Engineer: The target is a DUF2388 domain-containing protein from Pseudomonas: MITVDGMSDISGLKKRVYSVEEIEASRYYLASDGMLQAAYFTSALQRFRQESPDSELNDLAVAALISSQ

The starting nanobody, numbered sequentially, is: EVQLLESGGGEVQPGGSLRLSCAASGFTFSDDPMSWYRQAPGKQREWVSIILDSGSTHMAESVKGRFTISRDNAKNTLYLQMSSLRAEDTAVYYCARLSLDYYSKYDGRLDEYWGQGTLVTVKP

Here is the predicted structure of the unmutated complex.
Amino acid sequence: MITVDGMSDISGLKKRVYSVEEIEASRYYLASDGMLQAAYFTSALQRFRQESPDSELNDLAVAALISSQ
Amino acid sequence: EVQLLESGGGEVQPGGSLRLSCAASGFTFSDDPMSWYRQAPGKQREWVSIILDSGSTHMAESVKGRFTISRDNAKNTLYLQMSSLRAEDTAVYYCARLSLDYYSKYDGRLDEYWGQGTLVTVKP
């Protein structure tokens, strides 16, 4: 698939809101039930809270959302 | 237009069970994470559970072991099976569709689309 991303991404990109490292760290955070918090997840979480300040998702739910990309 | 309609709320005794449903339309249901939230009278809304497009689920600590979230993609319906209900579970429960906004060049803002809610009352 291309661009489906379409559009926004013309280059198609499926836009990746978070980097591969952040996604992987979110998966480790989930798998450890929050016991292992790598720096890439801390960075991703800080970005999420800055971008979505009204969200009531807790840290595990945020990790779940990020990991689903 | 995204539409979410919750149902299944009602009055129940402590220890009882209810199943909530959320009928979804206006988007490709199977593509998006879905969540339940709840808001008790006089309190801030709180997240209850999330189910990913992959089917993976995660629950808030306060409901782990008592509530189960599920989805039926063929029926465009999200469910919350609640058991071992307690007075503190009394709240309006909301279904929500979650999406990270690809259209913002510089932001990954979470877009949330909400239903109108269904009231669950657990008698003291």

Analyst: All the structures and binding changes here are computed predictions, not measurements.

Engineer: After P33Y+Y102E, does the binder hold the target more or less avidly?

Analyst: Far less avidly, the predictions say. Binder Pro33 in CDR1 rests against target Leu65, and Tyr102 in CDR3 against target Lys15 and Val17. The mutant has no reliable docked structure, and neither substitution can be blamed alone. The start remains the baseline.

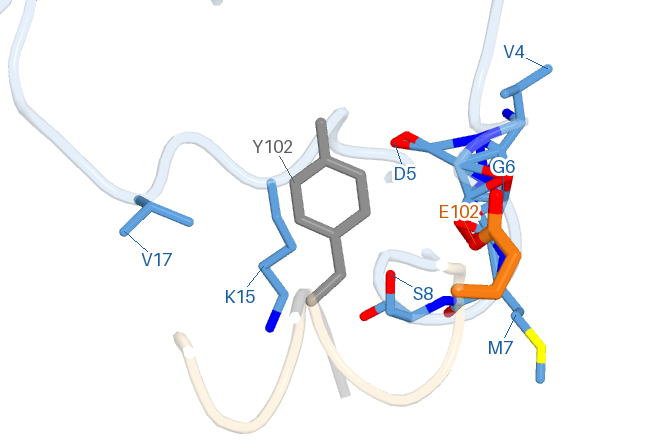
Y102E overlaid on the earlier pose near target Lys15 and Val17, with the old side chain gray, the new orange and target residues blue. Throughout, dashed lines are the polar contacts of just the one model drawn; the discussion ignores those that don't recur across predictions.

Engineer: Would you tag R109L as better, worse or a tie?

Analyst: Worse, by prediction. Arg109 in CDR3 only grazes target Glu51 and Ser52, whereas leucine meets target Val17, Tyr18, Arg47 and Glu51. Those added contacts don't explain the decline; losing a positive charge near Glu51 might.

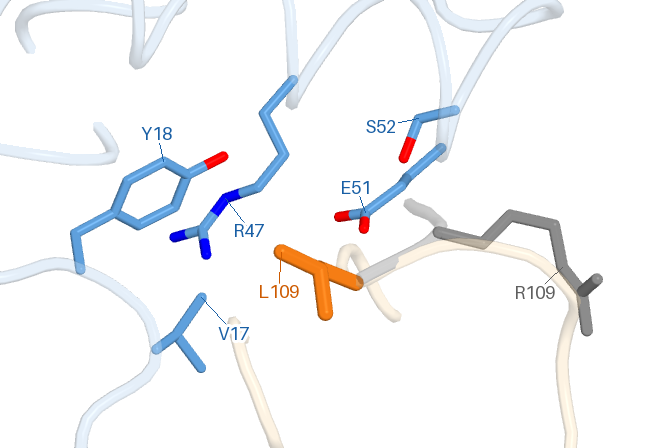
R109L beside target Val17, Tyr18, Arg47 and Glu51.

Engineer: If we make L100V, do we lose affinity?

Analyst: Yes, predicted affinity falls sharply. Leu100 in CDR3 touches target Val17, Leu65 and Gln69. The mutant's placement is uncertain, but valine may be too short to span them.

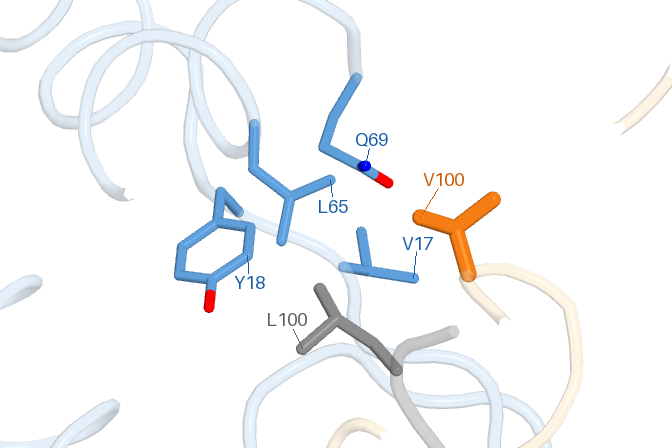
L100V among target Val17, Tyr18, Leu65 and Gln69.

Engineer: Assess whether H58W damages binding.

Analyst: It doesn't; modelled binding improves. His58 in CDR2 contacts target Leu30 and Ala64. Tryptophan keeps both and reaches target Leu60, while binder Ile50 gains target Ala61 and Ala64. The larger ring probably covers this nonpolar, helical surface better. This mutant becomes the baseline.

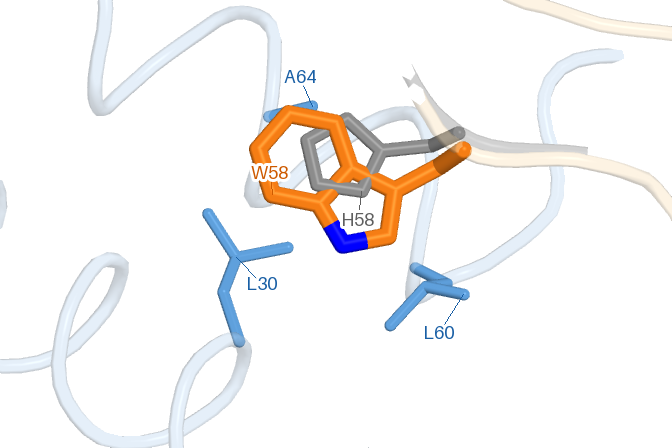
H58W against target Leu30, Leu60 and Ala64.

Engineer: Is it true that L52Y would leave binding unaffected?

Analyst: No, binding is expected to drop steeply. Leu52 in CDR2 lies against target Ala64 and Ser68. No dependable complex emerges with tyrosine, whose ring may be too bulky so close to the helix.

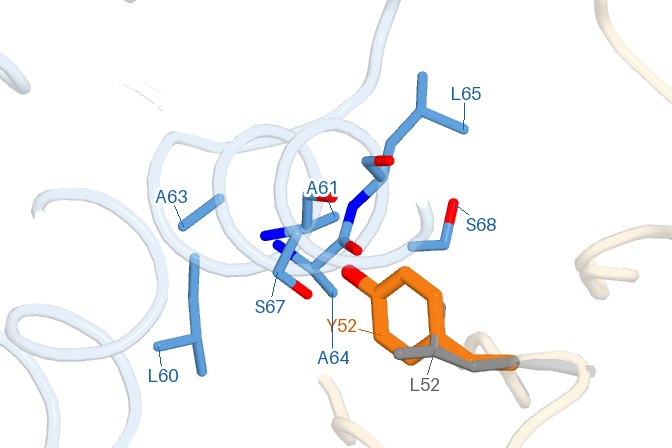
L52Y overlaid on the earlier pose near target Ala64 and Ser68.

Engineer: After G108L, is binding more or less avid?

Analyst: Much less avid in the model, with no trustworthy placement. Gly108 in CDR3 just brushes target Val17, Glu51 and Ser52. Leucine could crowd that spot or disturb a loop shape that needs glycine's flexibility.

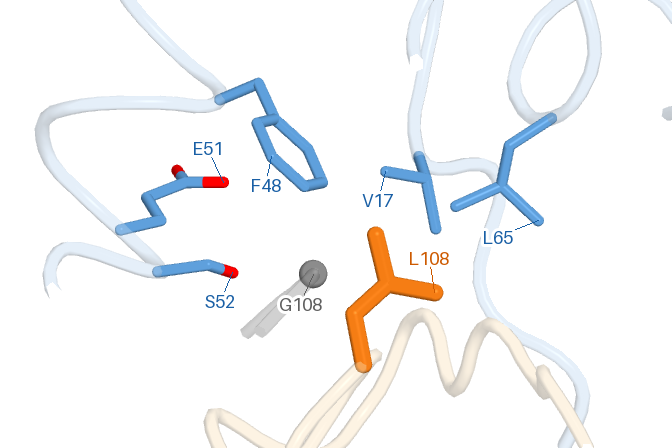
G108L overlaid on the earlier pose near target Val17, Glu51 and Ser52.

Engineer: Is W58H+L110V better, worse or a tie?

Analyst: Far worse, as computed, and its geometry is uncertain. It removes the tryptophan that reaches target Leu60 and shortens CDR3's Leu110, which contacts target Phe48 and makes a backbone hydrogen bond to target Ser52. Both substitutions may contribute.

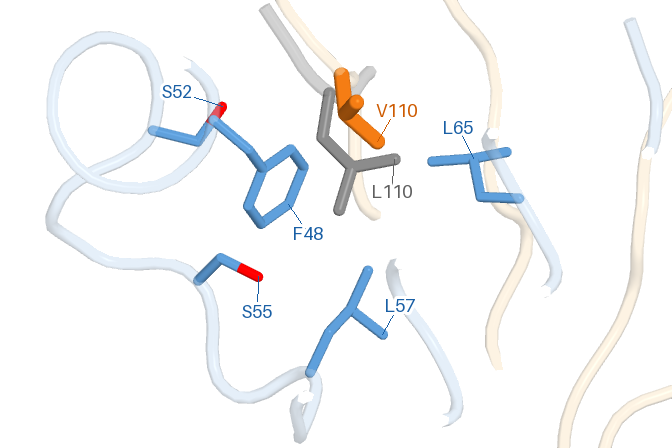
L110V near target Phe48, Ser52 and Leu57.

Engineer: Does D107Y cost us affinity?

Analyst: No, we gain predicted affinity. Asp107 in CDR3 hardly reaches target Glu51. Tyrosine leans on target Val17 and hydrogen-bonds to its backbone, plausibly anchoring that loop while removing a negative charge near Glu51. D107Y joins H58W in the baseline.

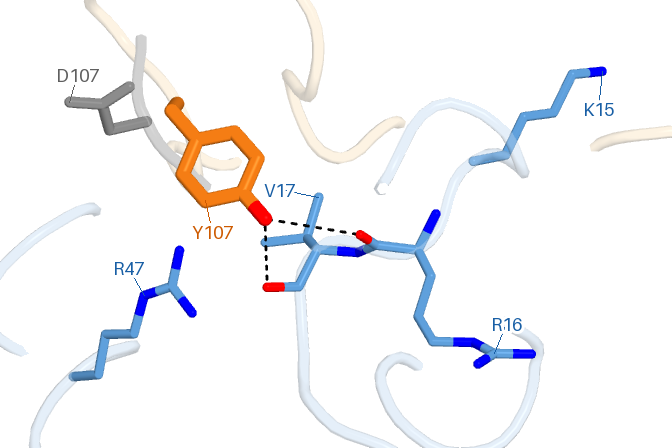
D107Y beside target Lys15, Arg16, Val17 and Arg47.

Engineer: Assess whether D101L+Y102W harms binding.

Analyst: It doesn't; computed binding is about the same. In CDR3, residue 101 still only skims target Val17, and tryptophan meets target Lys15 as Tyr102 does. Either ring can presumably lie along lysine's hydrocarbon stem. The pair isn't carried forward.

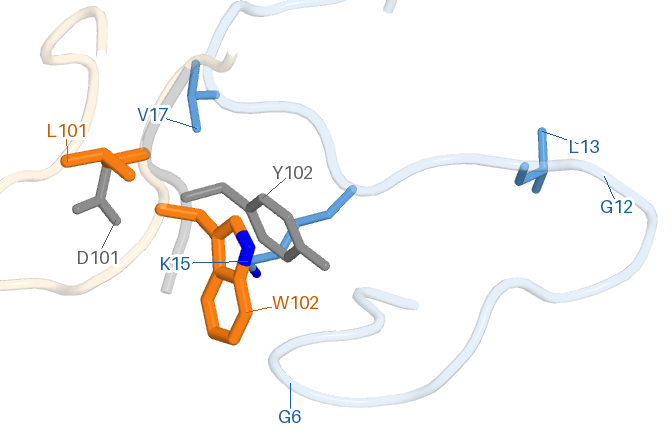
D101L+Y102W near target Lys15 and Val17.

Engineer: Would L110V alone leave binding unaffected?

Analyst: No, predicted binding drops a long way. Valine retains target Phe48 and the Ser52 hydrogen bond and adds target Leu65, while binder Glu112 gains a hydrogen bond to target Ser55. However, binder Tyr102 and Tyr107 lose their packing against target Lys15 and Val17, respectively. The shorter, beta-branched side chain may unsettle the rest of CDR3.

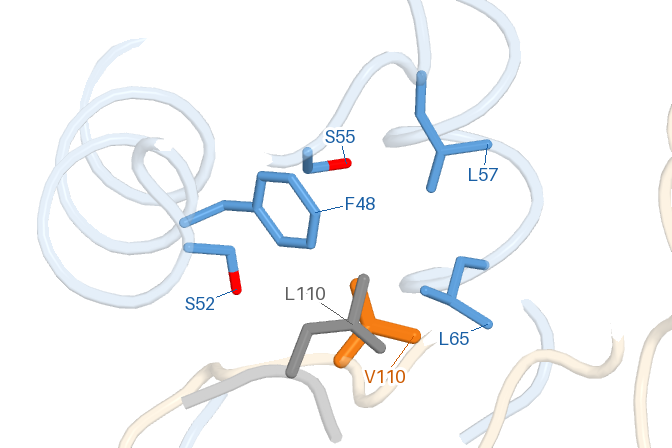
L110V among target Phe48, Ser52, Ser55 and Leu65.

Engineer: With I50L, does the nanobody bind more or less avidly?

Analyst: Far less avidly, according to the model. This CDR2 residue trades target Ala64 for Ala61. Binder Trp47 gains target Glu56 and binder Leu100 gains target Phe48, but binder Tyr37 and Trp58 lose target Leu57 and Leu60, respectively. Moving one methyl branch seems to disrupt the neighbouring fit.

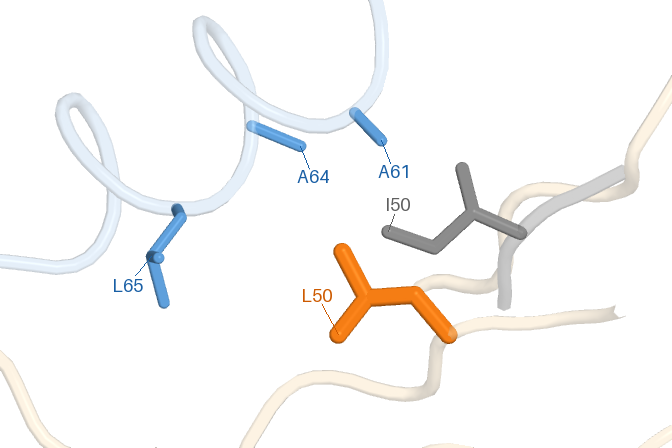
I50L beside target Ala61, Ala64 and Leu65.

Engineer: Tag L110P as better, worse or a tie.

Analyst: Far worse in the predictions, with no credible docking. Proline lacks leucine's reach toward target Phe48, and its ring constrains the backbone, possibly compromising the hydrogen bond to target Ser52.

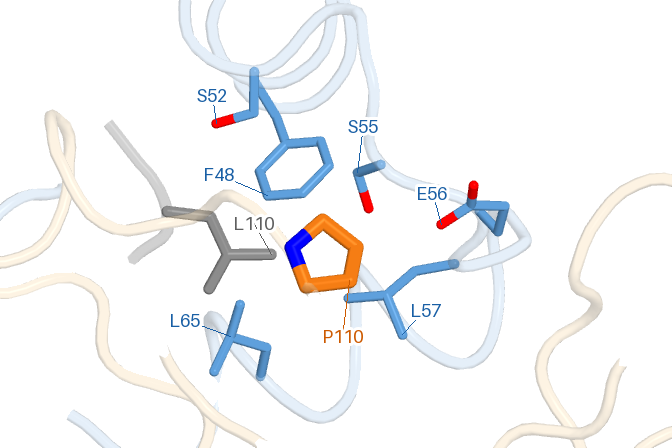
L110P overlaid on the earlier pose near target Phe48 and Ser52.

Engineer: If we make W58R, do we lose affinity?

Analyst: Yes, expected affinity falls heavily, and the binding arrangement is unresolved. Charged arginine is probably a poor substitute for a broad ring over target Leu30, Leu60 and Ala64.

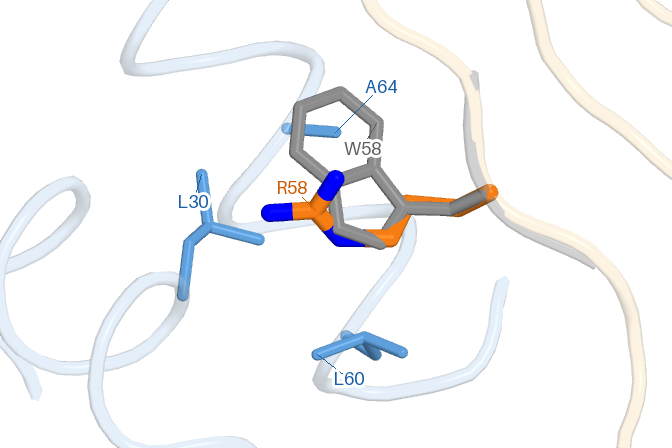
W58R overlaid on the earlier pose near target Leu30, Leu60 and Ala64.

Engineer: Does Y107W damage binding?

Analyst: It does; modelled binding suffers. Tryptophan still touches target Val17 but loses the hydrogen bond to its backbone, suggesting that tyrosine's hydroxyl contributes something a larger ring cannot replace.

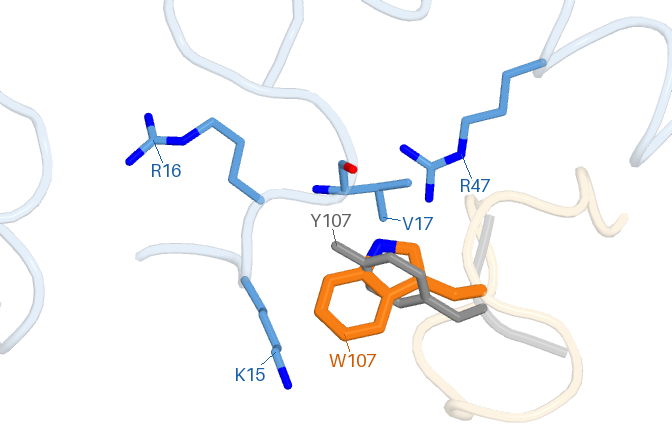
Y107W beside target Lys15, Arg16 and Val17.

Engineer: Is it true that L110M would leave binding unchanged?

Analyst: No, computed binding drops greatly, and the complex can't be placed with confidence. Methionine is hydrophobic too, but its flexible, unbranched chain may not reproduce leucine's fit against target Phe48. Alongside valine and proline, it suggests that shape matters here.

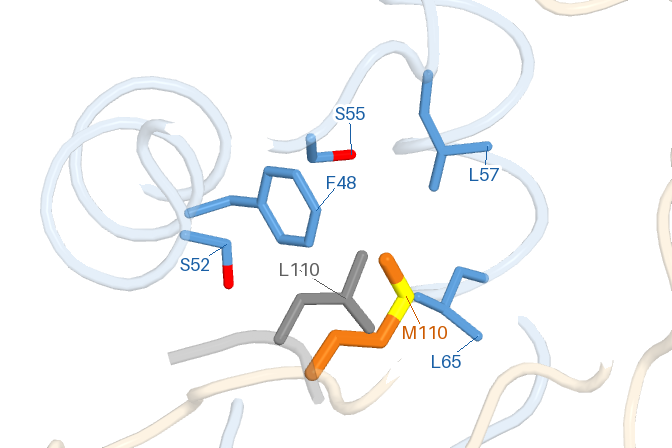
L110M near target Phe48, Ser52 and Leu57.

Engineer: After D32Y+L52V, is binding more or less avid?

Analyst: More avid, the model suggests, so both enter the baseline. Residue 32 in CDR1 has no consistent target contact before or after. Binder Val52 keeps target Ala64 and Ser68, and binder Lys64 regains a salt bridge to target Asp33 that the starting design also makes. The contacts don't establish which substitution helps.

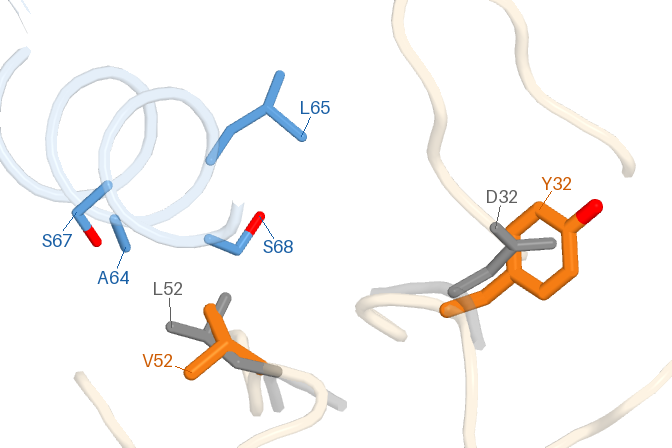
D32Y+L52V with target Ala64, Leu65, Ser67 and Ser68.

Engineer: Is P33Y+W58P better, worse or a tie?

Analyst: Far worse, by prediction. Binder Tyr33 keeps target Leu65 and adds Ser68, while binder Pro58 exchanges target Leu30 for Ala61. The nanobody shifts: its Tyr37 loses target Glu56 and Leu57, and its Ile50 loses target Ala64. That displacement may explain the loss, though neither substitution is isolated.

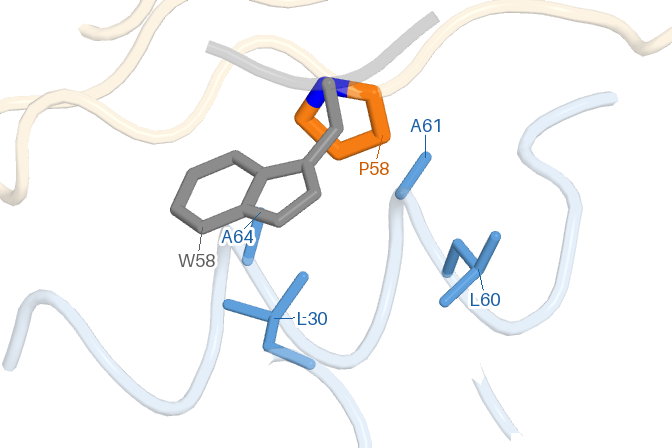
W58P against target Leu30, Leu60, Ala61 and Ala64.

Engineer: Which design ranks highest overall?

Analyst: The one carrying D32Y+L52V+H58W+D107Y. It is predicted to bind far better than the start, with a confidently modelled interface: EVQLLESGGGEVQPGGSLRLSCAASGFTFSDYPMSWYRQAPGKQREWVSIIVDSGSTWMAESVKGRFTISRDNAKNTLYLQMSSLRAEDTAVYYCARLSLDYYSKYYGRLDEYWGQGTLVTVKP

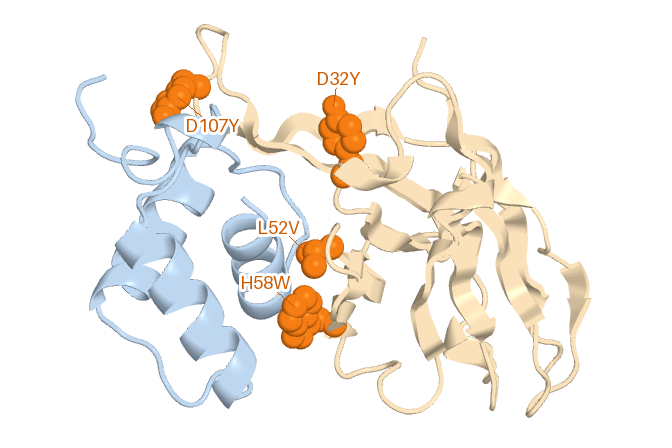
The whole final complex, with the target pale blue, the binder pale orange and side chains that differ from the start as orange spheres.

Engineer: What does this target want from a binder?

Analyst: The predictions favor closely fitted hydrophobic side chains against its helices. In CDR2, that means Trp58 over target Leu30, Leu60 and Ala64, Ile50 against target Ala61 and Ala64, and a compact aliphatic residue at 52. Binder Pro33 meets target Leu65, while framework Tyr37 and Trp47 cover the target loop around Leu57.

In CDR3, they favor leucine at 100 to span target Val17 and Leu65, leucine at 110 against target Phe48, and tyrosine at 107 beside target Val17, although its hydrogen bond is absent from the final model. Binder Gly108 and Arg109 are worth keeping, and either tyrosine or tryptophan appears acceptable at 102.

They disfavor tyrosine at binder position 52, bulk at 108 and arginine at 58. Even conservative substitutions such as I50L, L100V, L110V and L110M carry large predicted costs, so shape appears to matter as well as hydrophobicity.